Researcher: The target is a YdhG-like domain-containing protein from Cytophagia.

Target sequence: MNRFQPIGFQDLDDLFEFIPDEELQLVKVLRNLVYDCIPEVQEKLSYNVPFFRLKRNICFIWPGSVPWGGTFKGVQFGFIQGHLLSHDGYLETGKRKYVRTKIFKKPQEIEFDKMSALLFEALEIDQKT

Starting binder: MIKLFKFIDLKSGKDVDKLFYEIVEDVLEENPDFTEEEYEKVMEEEGKKYVKKSSSYKNEDLYYFLIDFGPFMLEYYLKQREEQ

Co-folded model of the target and the binder:
Amino acid sequence: MNRFQPIGFQDLDDLFEFIPDEELQLVKVLRNLVYDCIPEVQEKLSYNVPFFRLKRNICFIWPGSVPWGGTFKGVQFGFIQGHLLSHDGYLETGKRKYVRTKIFKKPQEIEFDKMSALLFEALEIDQKT
Amino acid sequence: MIKLFKFIDLKSGKDVDKLFYEIVEDVLEENPDFTEEEYEKVMEEEGKKYVKKSSSYKNEDLYYFLIDFGPFMLEYYLKQREEQ
């Protein structure tokens, strides 16, 4: 067993079986949103959670039940180069230098227009660097 | 401090996610008094140099992760040790 992070998922099915249903519902909705905005995105399980990349990592979905994402209830959506986004306070900074996040507890909290705009901006940032 | 980046350099061509667990564990075992503040300083000073020397996007992705999630990893590890 890994002493530092006591879980080790081999694939997305392992993650889906591990997290509670309320987190799973959010993960699935957020995954669909990412693919709707960036159909060519490559998804990989990194640090036991979904990361989405083209040139670099663009965003991630971190269920609160998986360690290292911080202490919170729900599911955290993060933008790797979030410091470059025009989010007007919608995203949280916390102690982070680059990553900006939003925590969702219910699917109804997801503002799809705002999230889509941020995803398109994050795509542009990845491509120009 | 040097051990962290020397270890990463030796492993950079492999599965970075799996190697990440091993690297952080080894650093904390060898440096039990290592703090979040020291971690941030190391990443700012040496981490950027490591990324600049590498043409690999995997190393860049690792740098971004270590900068923003490293403090949470340390906090989690230290809390686990206190509870033992």
């Amino acid at each position: 067993m890994n002493r530092f992070q006591p879980i080790g998922f081999q694939d997305l099915d392992d993650l889906f079986e591990f997290i509670p249903d309320e987190e799973l519902q959010l993960v699935k909705v957020l995954r669909n949103l990412v693919y709707d905005c960036i159909p060519e995105v490559q998804e990989k399980l990194s640090y036991n959670v979904p990361f989405f990349r083209l040139k670099r990592n663009i965003c991630f979905i971190w269920p609160g039940s998986v360690p290292w994402g911080g202490t919170f209830k729900g599911v955290q959506f993060g933008f790797i180069q979030g410091h470059l986004l025009s989010h007007d306070g919608y995203l949280e900074t916390g102690k982070r230098k680059y990553v900006r996040t939003k925590i969702f507890k219910k699917p109804q909290e997801i503002e799809f227009d705002k999230m889509s705009a941020l995803l398109f901006e994050a795509l542009e940032i990845d491509q120009k660097t | 401090m040097i051990k962290l980046f020397k270890f990463i350099d030796l492993k950079s061509g492999k599965d970075v996610d799996k190697l990440f667990y091993e690297i952080v564990e080894d650093v904390l075992e060898e440096n039990p008094d290592f703090t979040e503040e020291e971690y941030e300083k190391v990443m700012e000073e040496e981490g950027k140099k490591y990324v600049k020397k590498s043409s690999s996007y995997k190393n860049e992705d690792l740098y971004y992760f270590l900068i923003d999630f490293g403090p949470f990893m340390l906090e989690y590890y230290l809390k686990q040790r206190e509870e033992q």

Every structure and binding effect we discuss is computed, not measured.

For the first round, does Glu25Asp push the binder's affinity up or down?

Modeller: Neither direction, the prediction suggests, so the starting design remains the incumbent. Glu25 forms a salt bridge with target Arg3, while the shorter aspartate finds no lasting contact. Binder Glu29 also pairs with Arg3, which may cushion the loss.

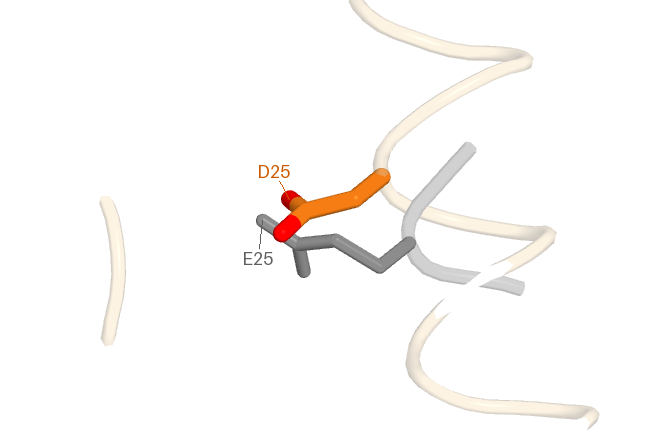
Glu25Asp, with the old side chain gray and the new one orange; target residues, blue in close-ups, are too distant to appear here. In every panel, a dashed line is a polar contact in that particular model; the description keeps to bonds found in a majority of the models.

Researcher: Should I expect Asp17Asn to leave binding intact, or change it?

Modeller: Expect a change for the worse. Asp17, on the first helix, hydrogen-bonds to target Ser46, and with asparagine the binder cannot be placed reliably. The two side chains are similar in size, so the negative charge probably matters, perhaps because target Lys44 is nearby.

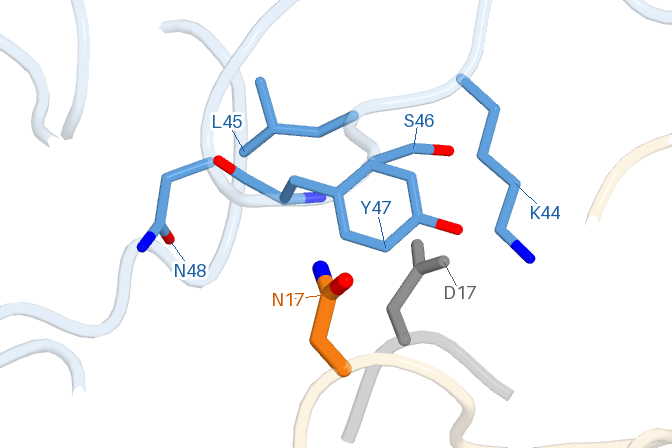
Asp17Asn, overlaid on the earlier pose beside target Lys44, Ser46 and Tyr47.

Researcher: Give a verdict on Phe65Met: tighter, looser, or the same?

Modeller: Tighter, as modelled, and it becomes the incumbent. On the third helix, Phe65 lies against target Tyr47, Trp62 and Trp68. Methionine keeps Tyr47 and trades the tryptophans for Phe51, while binder Phe69 gains target Ile80 and Val99. A flexible hydrophobic chain may let its neighbour settle better.

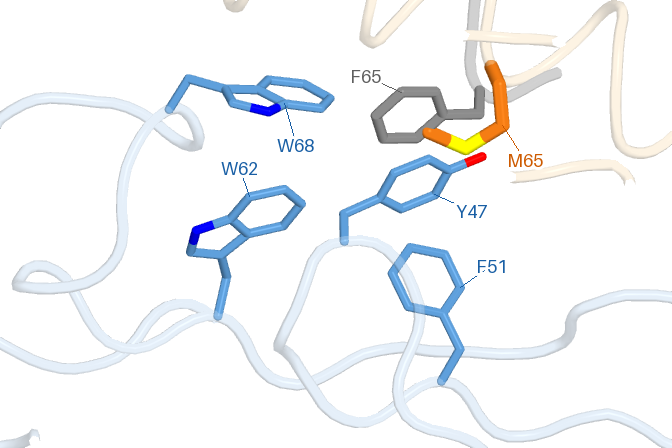
Phe65Met among target Tyr47, Phe51, Trp62 and Trp68.

Researcher: I'm deciding whether to order Phe69Lys. Does it bind better or worse than the incumbent?

Modeller: Far worse; predicted binding drops sharply. Phe69 nestles among target Phe60, Trp62, Trp68, Ile80 and Val99, whereas the lysine variant has no dependable binding arrangement. Burying a charge in that hydrophobic patch is probably too costly.

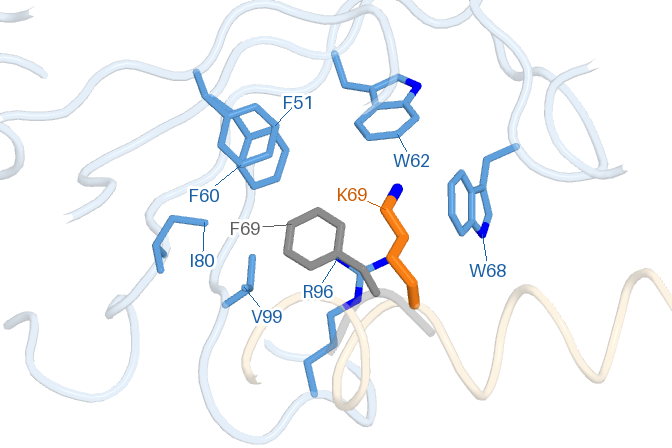
Phe69Lys with target Phe60, Trp62, Trp68, Ile80 and Val99.

Researcher: Is the Glu44Asp variant a stronger binder?

Modeller: No, it's predicted to be weaker. Glu44 reaches from the second helix to form a salt bridge with target Lys97, which aspartate only grazes. The charge is unchanged, so reach appears to be the issue.

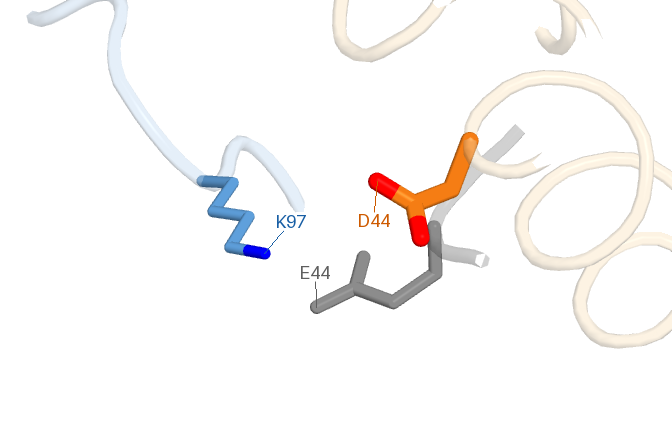
Glu44Asp near target Lys97, with the old binder overlaid on the new pose.

Researcher: In your opinion, does Tyr57Asn + Glu60Ile move affinity up or down?

Modeller: Down, by the prediction. Tyr57 rests against target Lys55 and Arg56 and hydrogen-bonds to the Thr129 backbone; asparagine keeps only Arg56. Isoleucine also touches Arg56 but cannot replace Glu60's salt bridge. Losing that charge pair is a plausible cost, though this round doesn't separate the substitutions.

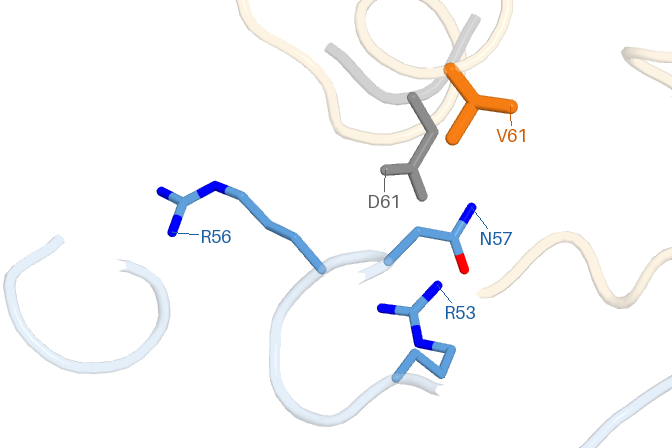
Tyr57Asn + Glu60Ile.

Researcher: Would Asp15Glu + Tyr21Lys leave binding intact?

Modeller: Before that pair, Asp61Val needs its place: it comes between Glu44Asp and Tyr57Asn + Glu60Ile, against the same incumbent, and is predicted to bind far worse. Asp61 makes a salt bridge with target Arg53 and a hydrogen bond to the Asn57 backbone. Valine's side chain can make neither, which may explain why no convincing complex emerges.

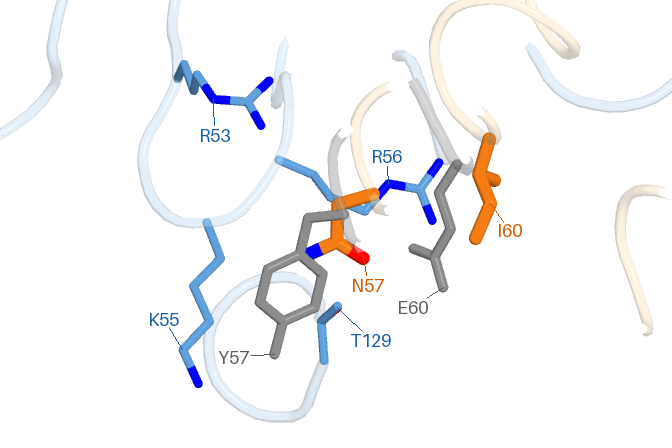
Tyr57Asn + Glu60Ile beside target Arg53, Lys55, Arg56 and Thr129, following the close-up of Asp61Val with target Arg53, Arg56 and Asn57.

Researcher: And your verdict on Asp15Glu + Tyr21Lys: tighter, looser, or the same?

Modeller: Looser in the prediction, and the binder shifts on the target. Asp15's salt bridge to target Lys44 disappears. Tyr21 touches target Asn2, Phe4, Tyr47 and Trp68 and hydrogen-bonds to Gln5 and Trp68, but lysine retains only Phe4. Either loss could contribute.

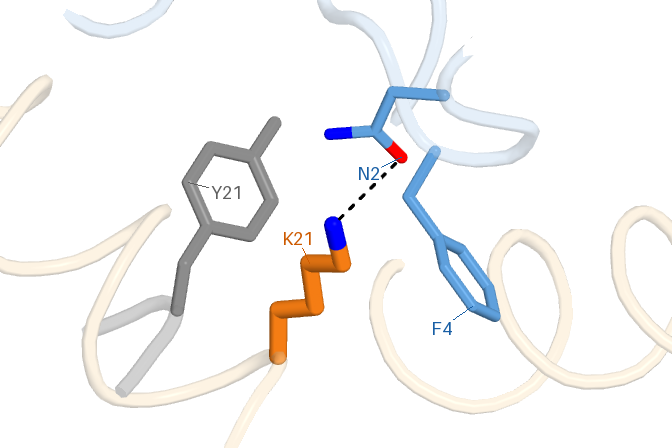
Tyr21Lys near target Asn2 and Phe4, with the old binder overlaid on the new pose.

Researcher: If I order Phe20Tyr + Tyr57Phe, do I get better or worse binding than the incumbent's?

Modeller: Worse; computed binding drops. Adding a hydroxyl at binder position 20 keeps target Tyr47 but loses Trp68. Removing one at position 57 leaves no persistent contact with target Lys55, Arg56 or Thr129. Both substitutions look conservative, yet both shed contacts, so neither can take sole blame.

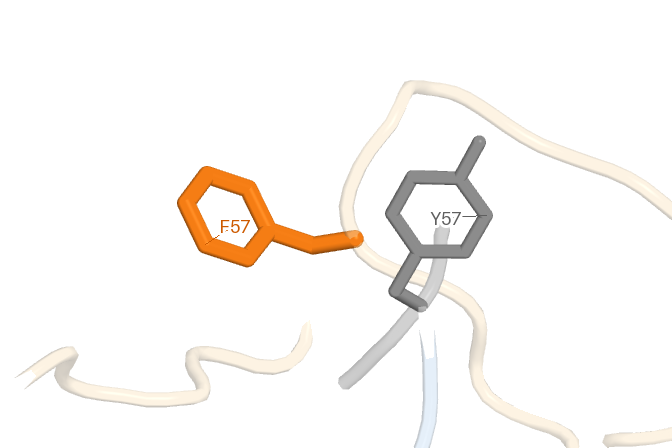
Tyr57Phe, with the old binder overlaid on the new pose and no target residue close enough to draw.

Researcher: Does Met73Arg make a stronger binder?

Modeller: No, a far weaker one is predicted. Met73 sits against target Phe4 and Trp68, and with arginine the binder's placement becomes uncertain. Those rings likely suit an uncharged, hydrophobic partner better than a bulkier, charged one.

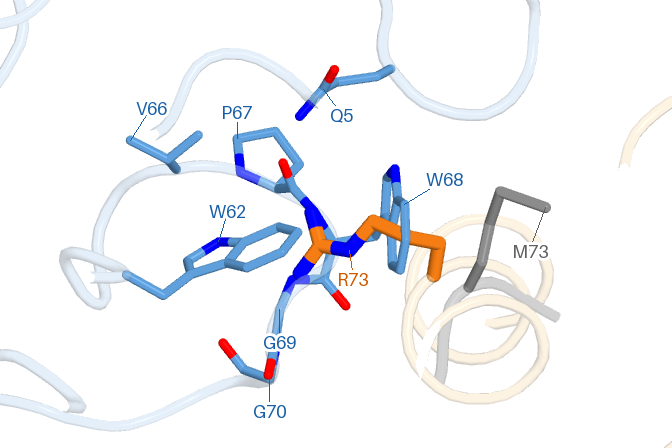
Met73Arg, overlaid on the earlier pose near target Gln5, Trp62, Pro67 and Trp68.

Researcher: Which way does Asp61Ser + Phe69Leu push affinity?

Modeller: Steeply down, as computed, with no trustworthy pose. Serine lacks the charge that pairs Asp61 with target Arg53, and leucine offers less surface than Phe69 to the patch around target Phe60 and Trp62. Since position 61 is already sensitive, this doesn't show whether leucine alone is tolerated.

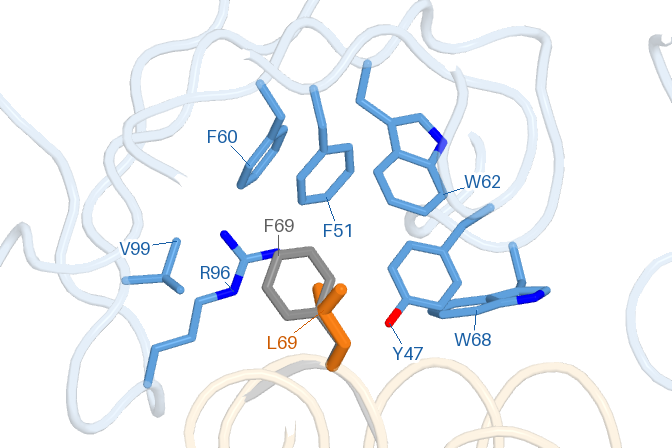
Phe69Leu among target Phe51, Phe60, Trp62, Trp68 and Val99.

Researcher: Should I expect Gly13Asp + Asp17Glu to preserve binding, or change it?

Modeller: Expect a large change for the better; both join Met65 in the incumbent. Gly13 has no stable contact, whereas aspartate forms salt bridges with target Lys44 and Arg53. Glu17 gives up Asp17's bridge to Lys44 and hydrogen bond to Ser46, but stays against target Ser46 and Tyr47 and bonds to the latter's backbone. The added acid plausibly complements this basic patch, though the credit belongs to the pair.

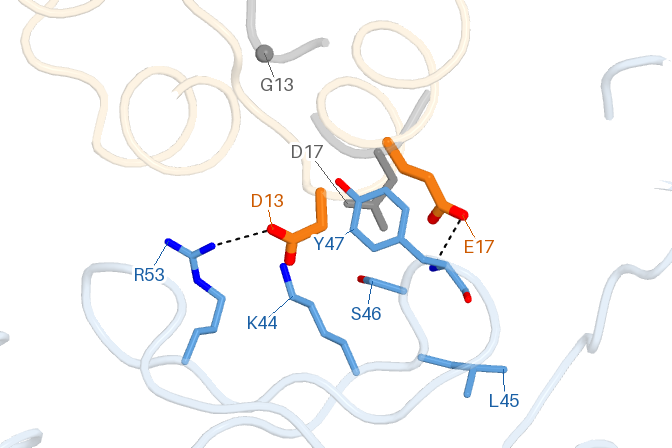
Gly13Asp + Asp17Glu with target Lys44, Ser46, Tyr47 and Arg53.

Researcher: Tighter, looser, or the same for Phe72Met?

Modeller: Looser, as modelled. Phe72 leans on target Arg96, while methionine meets Trp68 instead. Binder Tyr21 also loses its packing against Trp68, and binder Glu29 its salt bridge to target Arg3, so the cost may be spread across the interface.

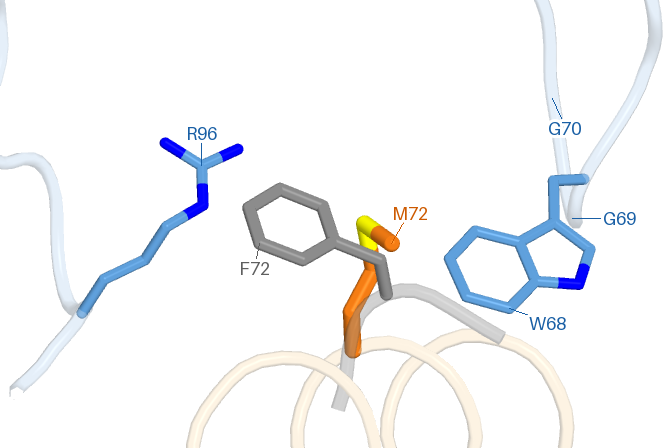
Phe72Met beside target Trp68, Gly69, Gly70 and Arg96.

Researcher: I'm considering ordering Tyr57Gln + Met65Tyr. Is it better or worse than the incumbent?

Modeller: Much worse in predicted binding. Gln57 keeps only target Arg56. Tyr65 retains target Tyr47, exchanges Phe51 for Ile80 and hydrogen-bonds to Asn57. Meanwhile binder Asp61 loses its bonds to target Arg53 and the Asn57 backbone, pairing with Arg56 instead. That disturbance may outweigh the new contacts.

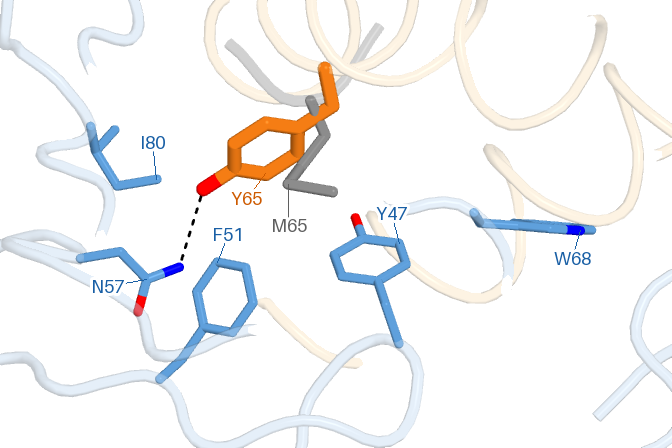
Met65Tyr among target Tyr47, Phe51, Asn57, Trp68 and Ile80.

Researcher: Is the Tyr77Asn variant stronger?

Modeller: No, it's expected to be weaker. Tyr77 contacts target Phe4 and Trp68 and hydrogen-bonds to the Phe4 backbone. Asparagine merely touches Phe4, probably being too short to span the same surface.

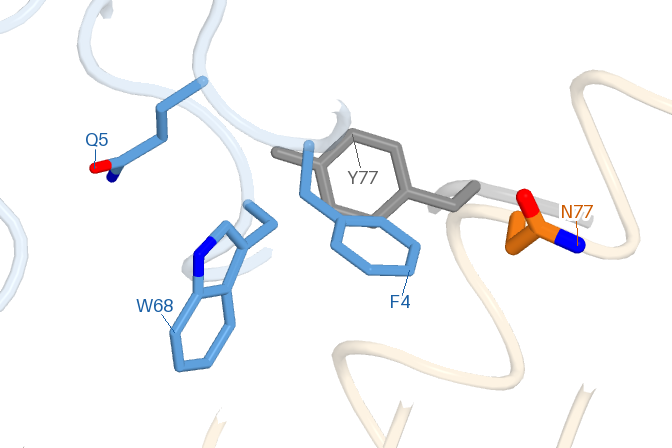
Tyr77Asn with target Phe4, Gln5 and Trp68.

Researcher: Does Val24Ser + Tyr57Asn + Ile67Val + Phe72Met send affinity up or down?

Modeller: Up, by the prediction, and all four enter the incumbent. Ser24 touches target Phe4, where valine has no steady contact. Binder Asn57 stays against target Lys55 and Arg56, hydrogen-bonding to Arg56 in place of Thr129. Val67 keeps isoleucine's contacts with target Lys97 and Tyr98, and position 72 moves from target Arg96 to Gly69.

Elsewhere, binder Asp68 gains a backbone hydrogen bond to target Arg96, and binder Leu74 reaches target Phe4. No single substitution can be credited. Phe72Met alone lowers predicted binding, as does Tyr57Asn paired with Glu60Ile, so context seems to matter.

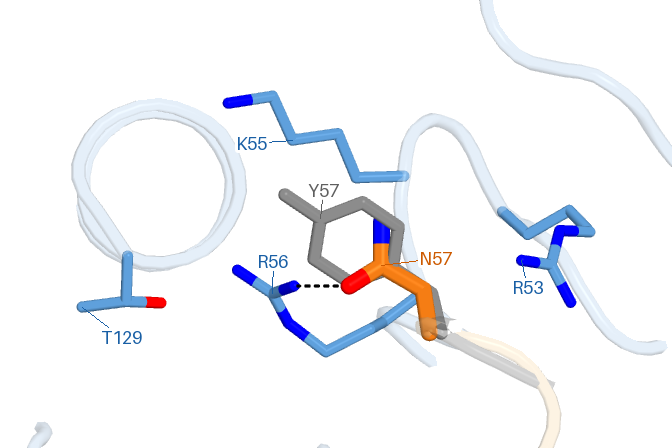
Tyr57Asn beside target Arg53, Lys55, Arg56 and Thr129.

Researcher: Which design is best overall?

Modeller: The one carrying Gly13Asp + Asp17Glu + Val24Ser + Tyr57Asn + Phe65Met + Ile67Val + Phe72Met. It is predicted to bind far better than the start, with a confidently modelled interface.

Its sequence: MIKLFKFIDLKSDKDVEKLFYEISEDVLEENPDFTEEEYEKVMEEEGKKYVKKSSSNKNEDLYYMLVDFGPMMLEYYLKQREEQ

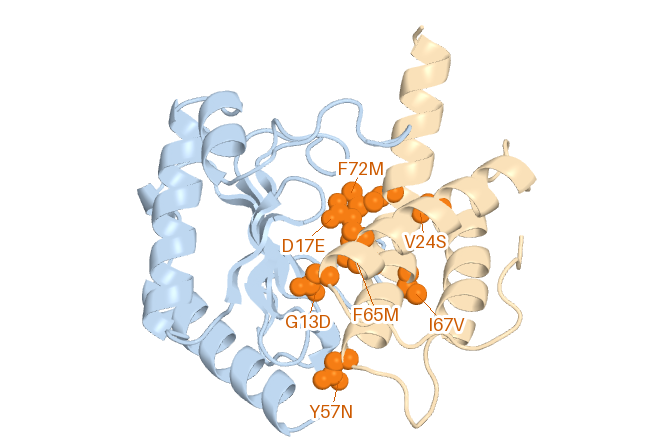
The whole final complex, with the target pale blue, the binder pale orange and side chains that differ from the start as orange spheres.

Researcher: What does this target want from a binder?

Modeller: The predictions favor a hydrophobic centre flanked by acids. At the centre, binder Phe69 and Met73 meet the target's aromatic rings, and flexible methionine is preferred to phenylalanine at position 65. Binder Phe20, Tyr21 and Tyr77 extend the coverage across target Phe4, Tyr47 and Trp68.

Around that, they favor acids long enough to reach the target's basic residues: binder Asp61 to Arg53, Glu44 to Lys97 and, on evidence from paired substitutions, Asp13 to Lys44 and Arg53 and Glu60 to Arg56. Position 17 also appears to want an acid. Binder Asp68 hydrogen-bonds to the target backbone from Lys97 to Val99, though no round tests it.

They argue against positive charge at binder positions 69 and 73, removing the acid at 17 or 61, and shortening 44 or 77. Position 25 tolerates a shorter acid, while changes at 57 and 72 are best judged together with the substitutions that accompany them.